User: My target is the bacterial small ribosomal subunit protein uS15: MSITAERKKELMGEFATAKGDTGSPEVQVAILSERIKNLTDHFKDHKKDNHSRRGLLALVSQRRSLLDYLKRKDDVRYQTLIEKLGLRR

My starting design is this nanobody: QLQLVETGGGLVKPGGSLRLSCVVSGFSVDDNFMAWVRQAPGKELEWVSTIMSGIGMTYYEDSVRGRFTISTDNAKNTLYLQMSSLKPEDTAVYYCARGAGNLLGSSGDFGPWGQGTQVTVSS

The predicted pose of the binder on its target:
């Protein structure tokens, strides 16, 4: 359910807005997106795990809030982010 | 360059209060996850609290919930930690940092960091 240190480092490197970026919406949405994917895959085999289900809903809500913030703040950054994540469909 | 400067630490009796400040330059506190992290003597770094003020999101480590309040003043690009009902176990150097900490399942990746401010709670 968590991501590996190597995978997190890859995501941070790919989505960083500047060198050493640990806190931008871009980096955090990328990490959230990976966690959401991993937890969704978990539910394929453990559908009655209500604790993990509440965790998934929280992550989805957090990502939506950050995406909505980024769209309001800077649409170019938002469009760049969703294109990199493949969320634009 | 990026700089974070913590102030507001000191010596206080149990049950007392302090407000820590962190003045940030080089990036915007409201466009980043910002955190307080502390280190007690001889101990590992411990995440305390995280804020993303742009979306109104705050989180606290269980032992400080209800006693500490994280906030920002975006006009001053400053992060705050209001501490109340202080206990001897809150004695530590308090650092502000950019990052989400353990909130998002991260391993506590933070940077850049301030130099820290000492908080001592003793009778």

How does it sit on the target?

Model: All structures and effects of sequence changes described here are computed predictions, not measurements. Numbering runs sequentially along each chain, without an antibody scheme.

The nanobody's N32, F33, R98 and G111 hydrogen-bond to a target loop spanning G20 to S24. In CDR2, M52, I55, M57 and Y59 meet a target helix bearing Q62, S65, L66 and Y69. In CDR1, D30 and D31 form salt bridges with target K73 and R77 respectively. In CDR3, D109 pairs with target K8, and L104 reaches target Q28, L32 and R35.

User: The binder's M52 rests on target Y69, and its Y59 hydrogen-bonds to target Q62. Is M52→F with Y59→W an upgrade?

Model: Yes, a predicted upgrade, and this mutant becomes the working design. F52 contacts target P25 and L66 as well as Y69, while W59 only grazes Q62. Binder A100 now meets target Q28, though D30 and N32 lose their hydrogen bonds to target Y69 and S24. The phenyl ring plausibly fills a hydrophobic patch better, but neither swap is tested alone.

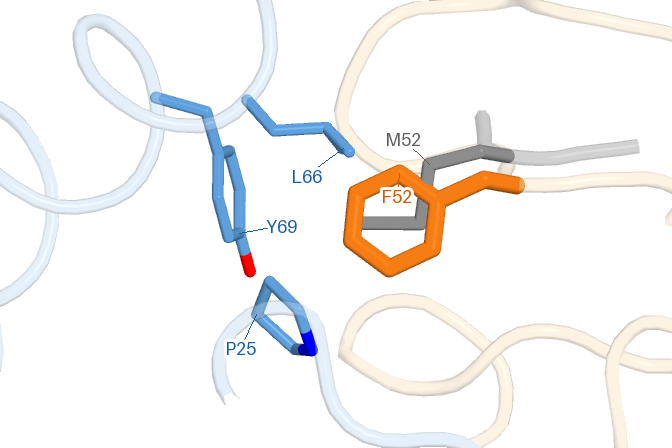
M52→F beside target P25, L66 and Y69, with the old side chain gray, the new one orange and target residues blue. These views use one predicted model apiece and draw its polar contacts as dashes; a bond that most other predictions lack is treated as absent in the text.

User: In CDR3, R98 hydrogen-bonds to target G20 and T22 and lies against G23, while G99 skims that loop. Do R98→Y and G99→L make a better or a worse binder?

Model: A far worse binder, as modelled, so neither is kept. No reliable pose emerges. Losing arginine's bond to the target backbone could be responsible, as could crowding where glycine was.

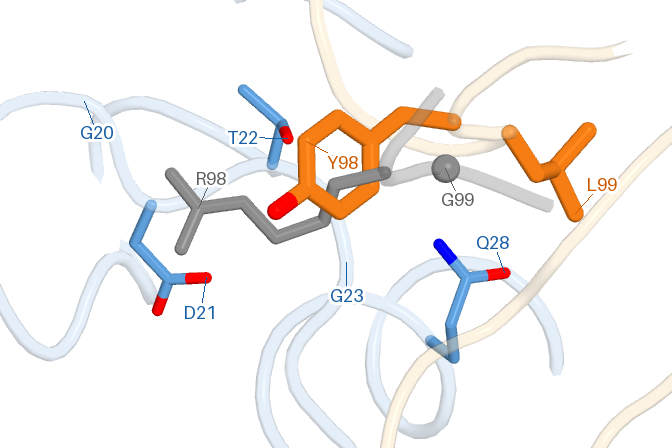
R98→Y and G99→L, with target G20 to G23 and Q28.

User: F33 makes a backbone hydrogen bond with target G23 and nestles against Q28 and L66. L104 contacts target L32 and R35. What's the binding outcome of F33→N with L104→K?

Model: A large predicted reduction, and the working design stands. The mutant cannot be placed with confidence. Both swaps replace hydrophobic side chains with polar ones, which may undo the packing.

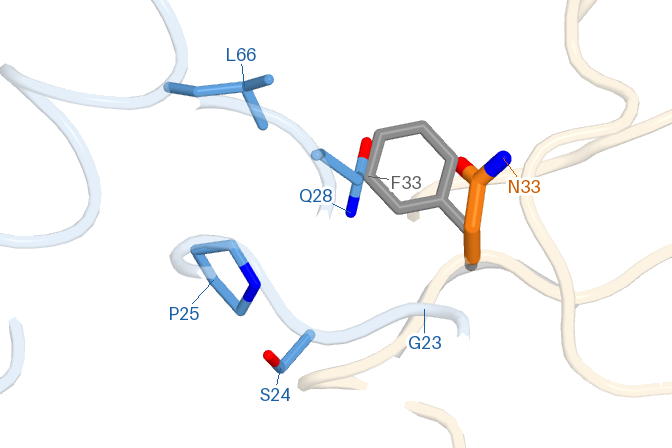
F33→N, with target G23, S24, P25, Q28 and L66.

User: N32 lies against target G23, and M57 against target Q62. How would you characterise the impact of N32→Y with M57→L on the bound state?

Model: The modelled bound state is strongly destabilised, so both are dropped. There is no trustworthy pose to read contacts from, though tyrosine may be too bulky beside the target loop.

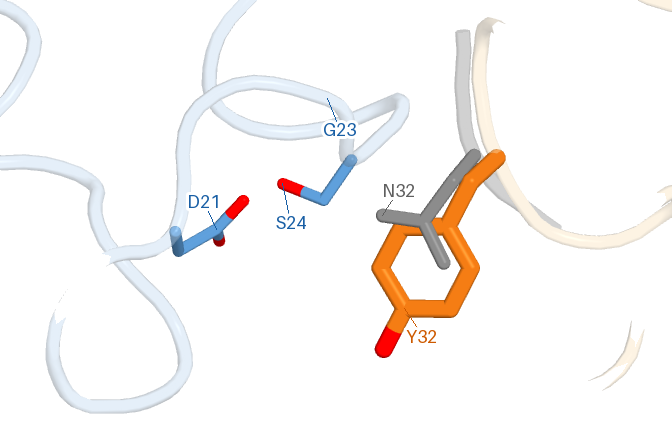
N32→Y, with target D21, G23 and S24.

User: I55 in CDR2 presses against target S65, L66 and Y69. Is I55→A an upgrade?

Model: Yes, a large predicted upgrade, and A55 joins the working design. Alanine only brushes target S65, Y69 and R72, but binder M57 now settles onto target S65 and L66, and binder L104 onto target Q28. The branched isoleucine probably kept its neighbours from seating well. A residue can touch the target extensively and still be in the way.

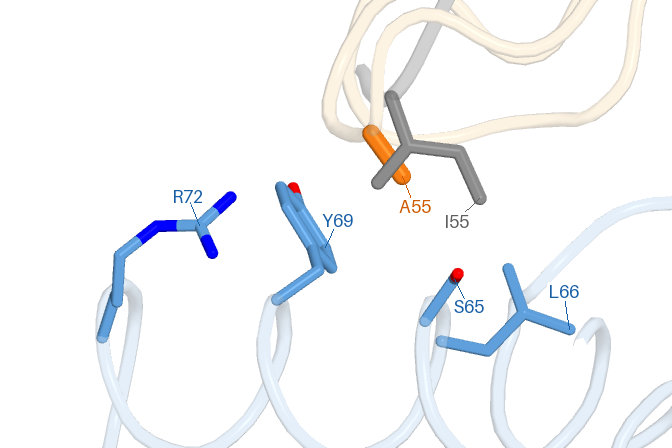
I55→A, with target S65, L66, Y69 and R72.

User: W59 grazes target Q62. L104 rests on target Q28 and L32, its backbone bonding to R35. Is the binder better or worse with W59→Y and L104→G?

Model: Better, by prediction, and both carry forward. The restored Y59 also just grazes target Q62, and G104 has no lasting contact, yet binder N32 regains its bond to the target S24 backbone. Glycine may let CDR3 relax, although the gain could come from either swap.

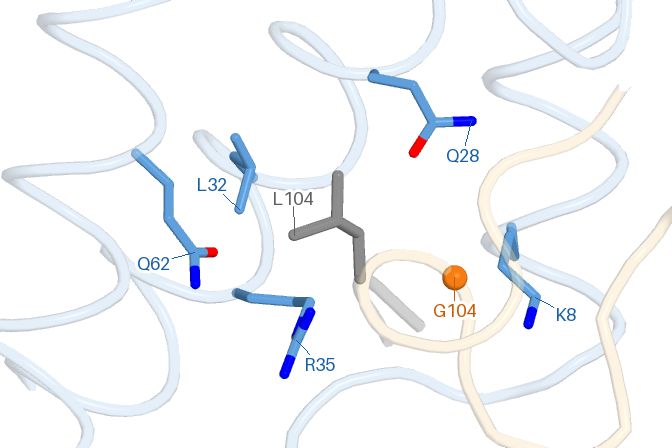
L104→G, with target K8, Q28, L32, R35 and Q62.

User: D31 hydrogen-bonds to target Y69, touches K73 and forms a salt bridge with R77. What's the binding outcome of D31→E?

Model: A predicted reduction, so D31 stays. E31 pairs with target K73 but gives up Y69 and R77, and binder N32 loses its bond to target S24. With the charge unchanged, the extra methylene probably carries the carboxylate past its best partners.

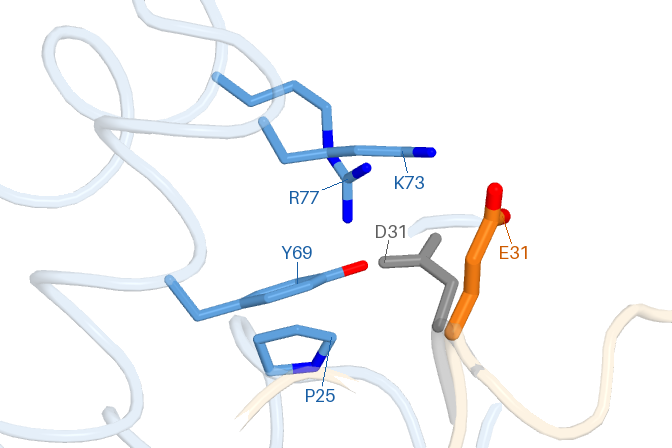
D31→E, with target P25, Y69, K73 and R77.

User: Next door, D30 now only skims target Y69. How does D30→E affect the bound state?

Model: The computed bound state is essentially unaltered, and D30 is retained. E30 makes glancing contact with target Y69 and K73. Length seems to matter little for an acid at the rim of the interface.

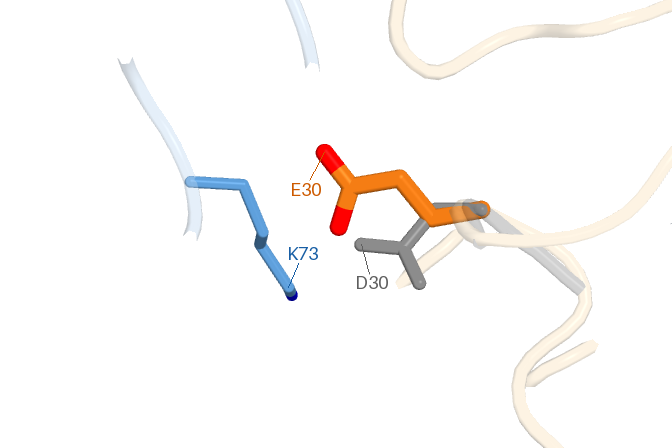
D30→E, with target K73.

User: F52 sits against target P25, L66 and Y69, while G104 has no regular partner. Is F52→W with G104→K an upgrade?

Model: No, a steep predicted downgrade with no dependable pose, and neither is adopted. Tryptophan may overfill the space that suits phenylalanine, but lysine's share is unknown.

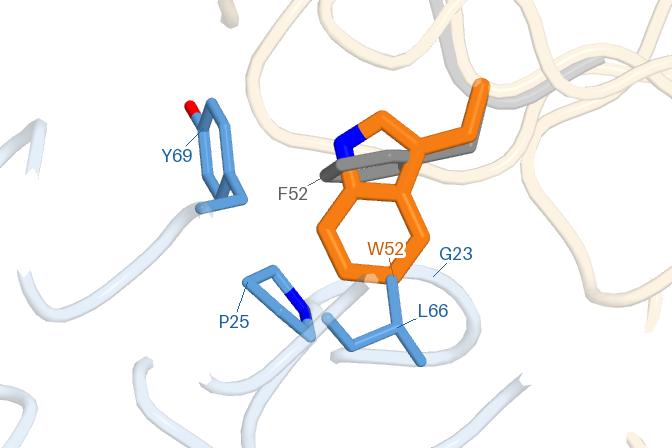
F52→W, with the mutant laid onto the earlier design's pose beside target G23, P25, L66 and Y69.

User: F110 in CDR3 lightly touches target T22. Does F110→L give a better or a worse binder?

Model: A worse one in the prediction, so F110 remains. L110 touches target T22 just as lightly, but binder R98 loses its side-chain bond to T22, and binder A100 its packing against target Q28. The ring may brace CDR3 so that other residues reach the target.

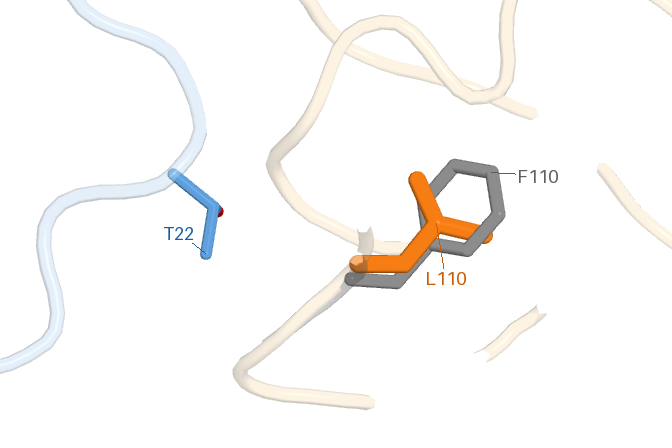
F110→L, with target T22.

User: L103 in CDR3 brushes target Q62. What's the binding outcome of L103→F combined with that same F110→L beside target T22?

Model: A reduction is predicted, and the working design is unchanged. F103 finds no consistent contact, and L110 still skims target T22. Since F110→L is unfavourable alone, the added ring apparently fails to compensate.

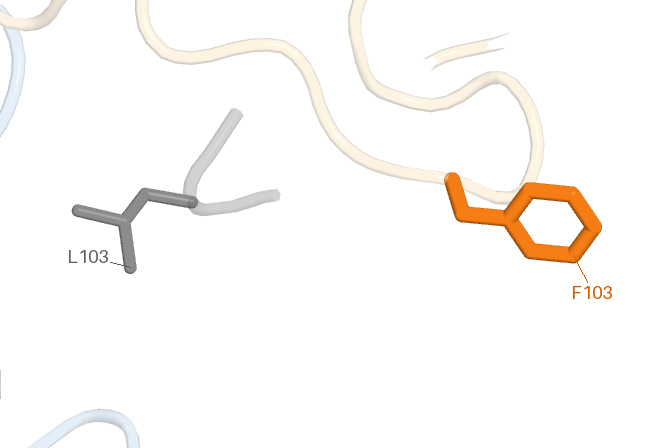
L103→F, with the old binder laid onto the new pose and no target residue near enough to draw.

User: F33 lies against target G23, Q28 and L66, while G104 holds no contact. How would you characterise the bound state after F33→M and G104→R?

Model: It is greatly destabilised in the model, and the pair is set aside. M33 keeps the backbone bond to target G23 and still meets Q28 and L66, but no longer packs against G23. R104 finds no stable partner. Binder D31 gains packing on target Y69, while R98's side-chain bond to target T22 and A100's packing on target Q28 disappear. A flat ring may cover the target's glycine in a way methionine cannot.

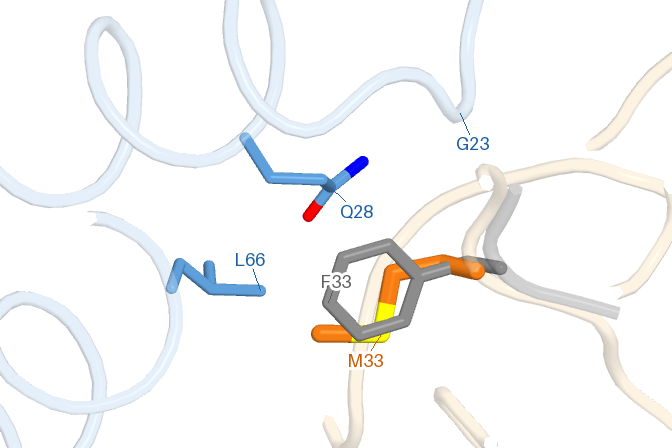
F33→M, with target G23, Q28 and L66.

User: Is G104→R alone, at that unengaged position, an upgrade?

Model: No, more of a predicted sidegrade, so G104 stays. Arginine again makes no lasting contact. Its neutrality here points to F33→M as the main cause of the previous mutant's loss.

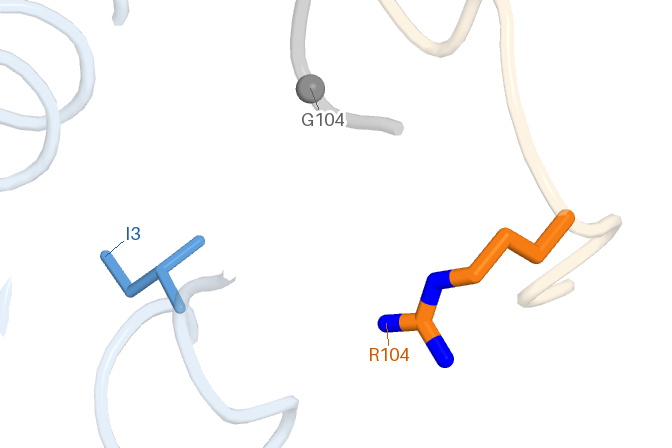
G104→R near target I3, with the old binder laid onto the new pose.

User: N32 rests on target G23 and hydrogen-bonds to the S24 backbone. Does N32→L, with G104→S at the unengaged position, make the binder better or worse?

Model: Much worse, as computed, and neither is kept. L32 lies against target G23 and S24 without the hydrogen bond, while S104 makes only faint contacts, including target K8, Q28 and R35. The likelier culprit is leucine, whose side chain cannot satisfy a polar backbone group.

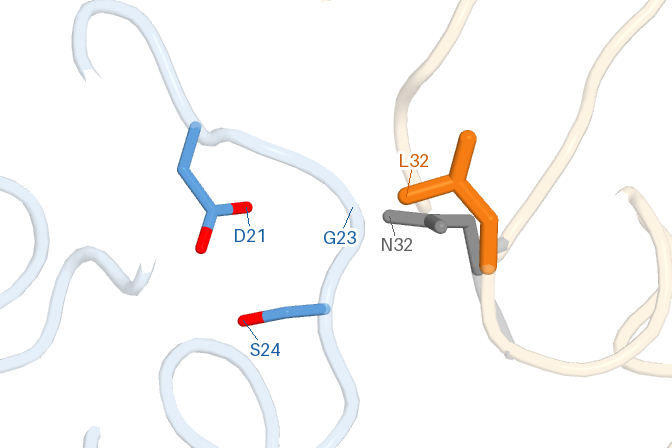
N32→L, with target D21, G23 and S24.

User: With D30 skimming target Y69 and N32 bonded to target S24, what's the binding outcome of D30→F plus N32→S?

Model: A large reduction is expected, so both are discarded. F30 has no steady partner, and S32 scarcely reaches target G23. Serine is polar, but may be too short to reproduce asparagine's bond.

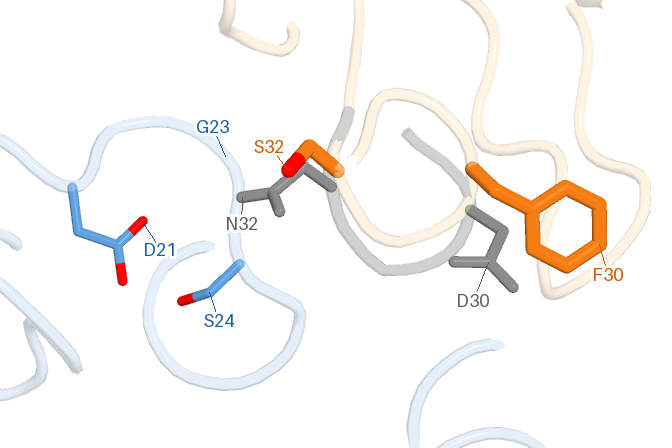
N32→S and D30→F, with target D21, G23 and S24.

User: R98 bonds to target G20 and T22 and covers G23, whereas G104 is unengaged. What do R98→K and G104→Y do to the bound state?

Model: They sharply destabilise the predicted bound state, and the working design holds. K98 retains only its backbone bond to target T22. Y104 settles on target Q28 and L32 and bonds through its backbone to R35, without rescuing the mutant. Position 98 probably needs arginine's branched hydrogen-bonding group as well as any benefit of its charge.

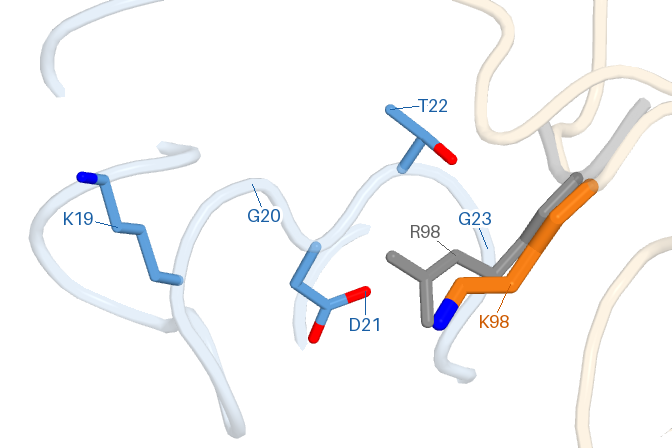
R98→K, with target K19 to G23.

User: N32 engages target G23 and S24, and F110 grazes target T22. Is N32→Y with F110→I an upgrade?

Model: No, a major downgrade in the model, so neither carries forward. Y32 leans on target G23 and S24 without hydrogen-bonding, and I110 stays marginal at T22. Binder R98 gains a bond to the target T22 backbone but slips off G23. Both swaps may contribute, given the other mutants at these positions.

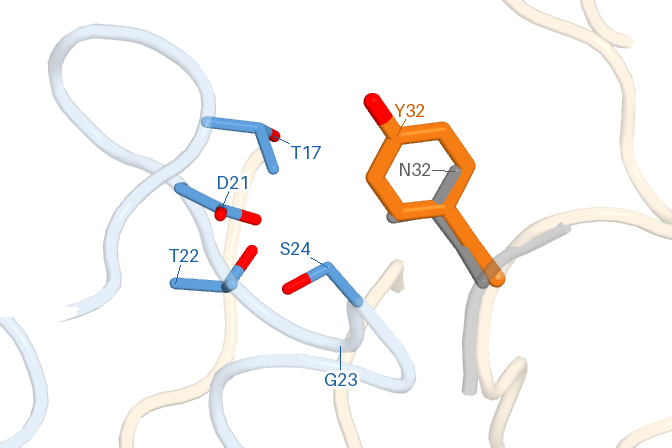
N32→Y, with target T17 and D21 to S24.

User: In CDR3, N102 just reaches target R35, and G111's backbone bonds to target T22. Do N102→H and G111→N yield a better or a worse binder?

Model: A better binder is predicted, and both enter the working design. H102 hydrogen-bonds to target Q62, while N111 keeps the T22 bond and also bonds to the target G20 backbone. Binder L103 now lies against target R35 and L59, although R98's side-chain bond to target T22 and A100's packing on target Q28 are lost. The new contacts plausibly anchor CDR3 more broadly, but the swaps' contributions cannot be separated.

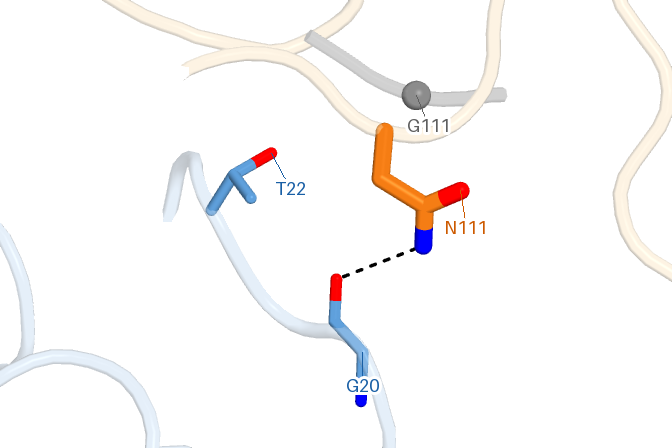
G111→N, with target G20 and T22.

User: D31 bonds to target Y69 and pairs with R77, while A100 in CDR3 brushes target Q28. What's the binding outcome of D31→L with A100→S?

Model: A computed reduction, so neither is taken up. L31 rests against target Y69 and K73, S100 still only brushes Q28, and binder G54 loses a backbone bond to target R72. Hydrophobic contact probably cannot replace aspartate's hydrogen bond and salt bridge, though serine may contribute too.

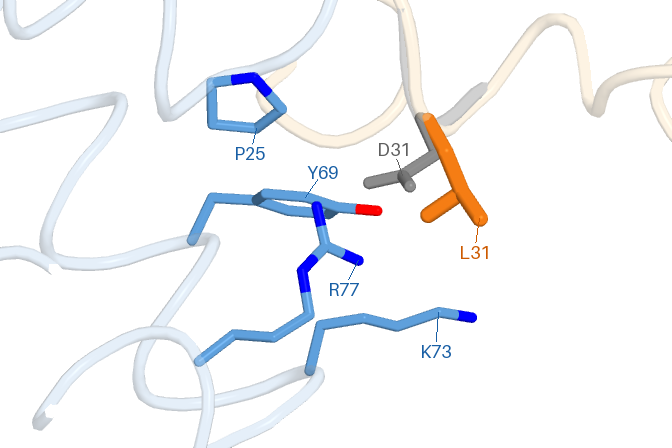
D31→L, with target P25, Y69, K73 and R77.

User: Which design ranks best overall?

Model: The working design carrying M52→F, I55→A, N102→H, L104→G and G111→N. It ranks far above the start in predicted binding, and its interface is modelled with confidence.

Its sequence is: QLQLVETGGGLVKPGGSLRLSCVVSGFSVDDNFMAWVRQAPGKELEWVSTIFSGAGMTYYEDSVRGRFTISTDNAKNTLYLQMSSLKPEDTAVYYCARGAGHLGGSSGDFNPWGQGTQVTVSS

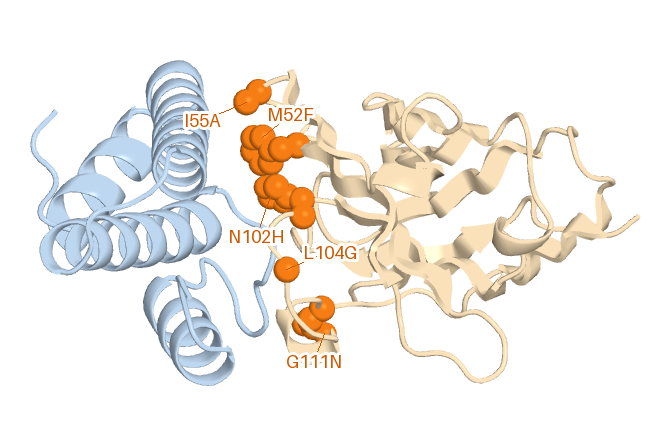
The whole final complex, with the target pale blue, the binder pale orange and side chains that differ from the start as orange spheres.

User: What does this target want from a binder?

Model: The predictions favour precise hydrogen bonding to the target's G20 to S24 loop, supplied by the binder's N32, R98 and N111, with F33's ring covering target G23 and F110 apparently supporting CDR3. Every mutant altering binder position 32, 33 or 98 fares far worse, though each carries another swap.

Along the target helix, they favour phenylalanine at binder position 52 and a small residue at 55, which seems to let M57 settle. Aspartate at 31 suits target Y69 and R77. The best design also sets H102 and Y59 against target Q62, L103 against target R35 and L59, and D109 against target K8. There is some latitude elsewhere in the binder, with glutamate tolerated at 30 and arginine at 104.

The predictions disfavour isoleucine's bulk at 55, aliphatic replacements at 110 and possibly a larger ring at 52. They also warn against assuming that similar side chains are interchangeable: where reach and shape matter, swaps such as D31→E, and probably F33→M and R98→K, weaken predicted binding.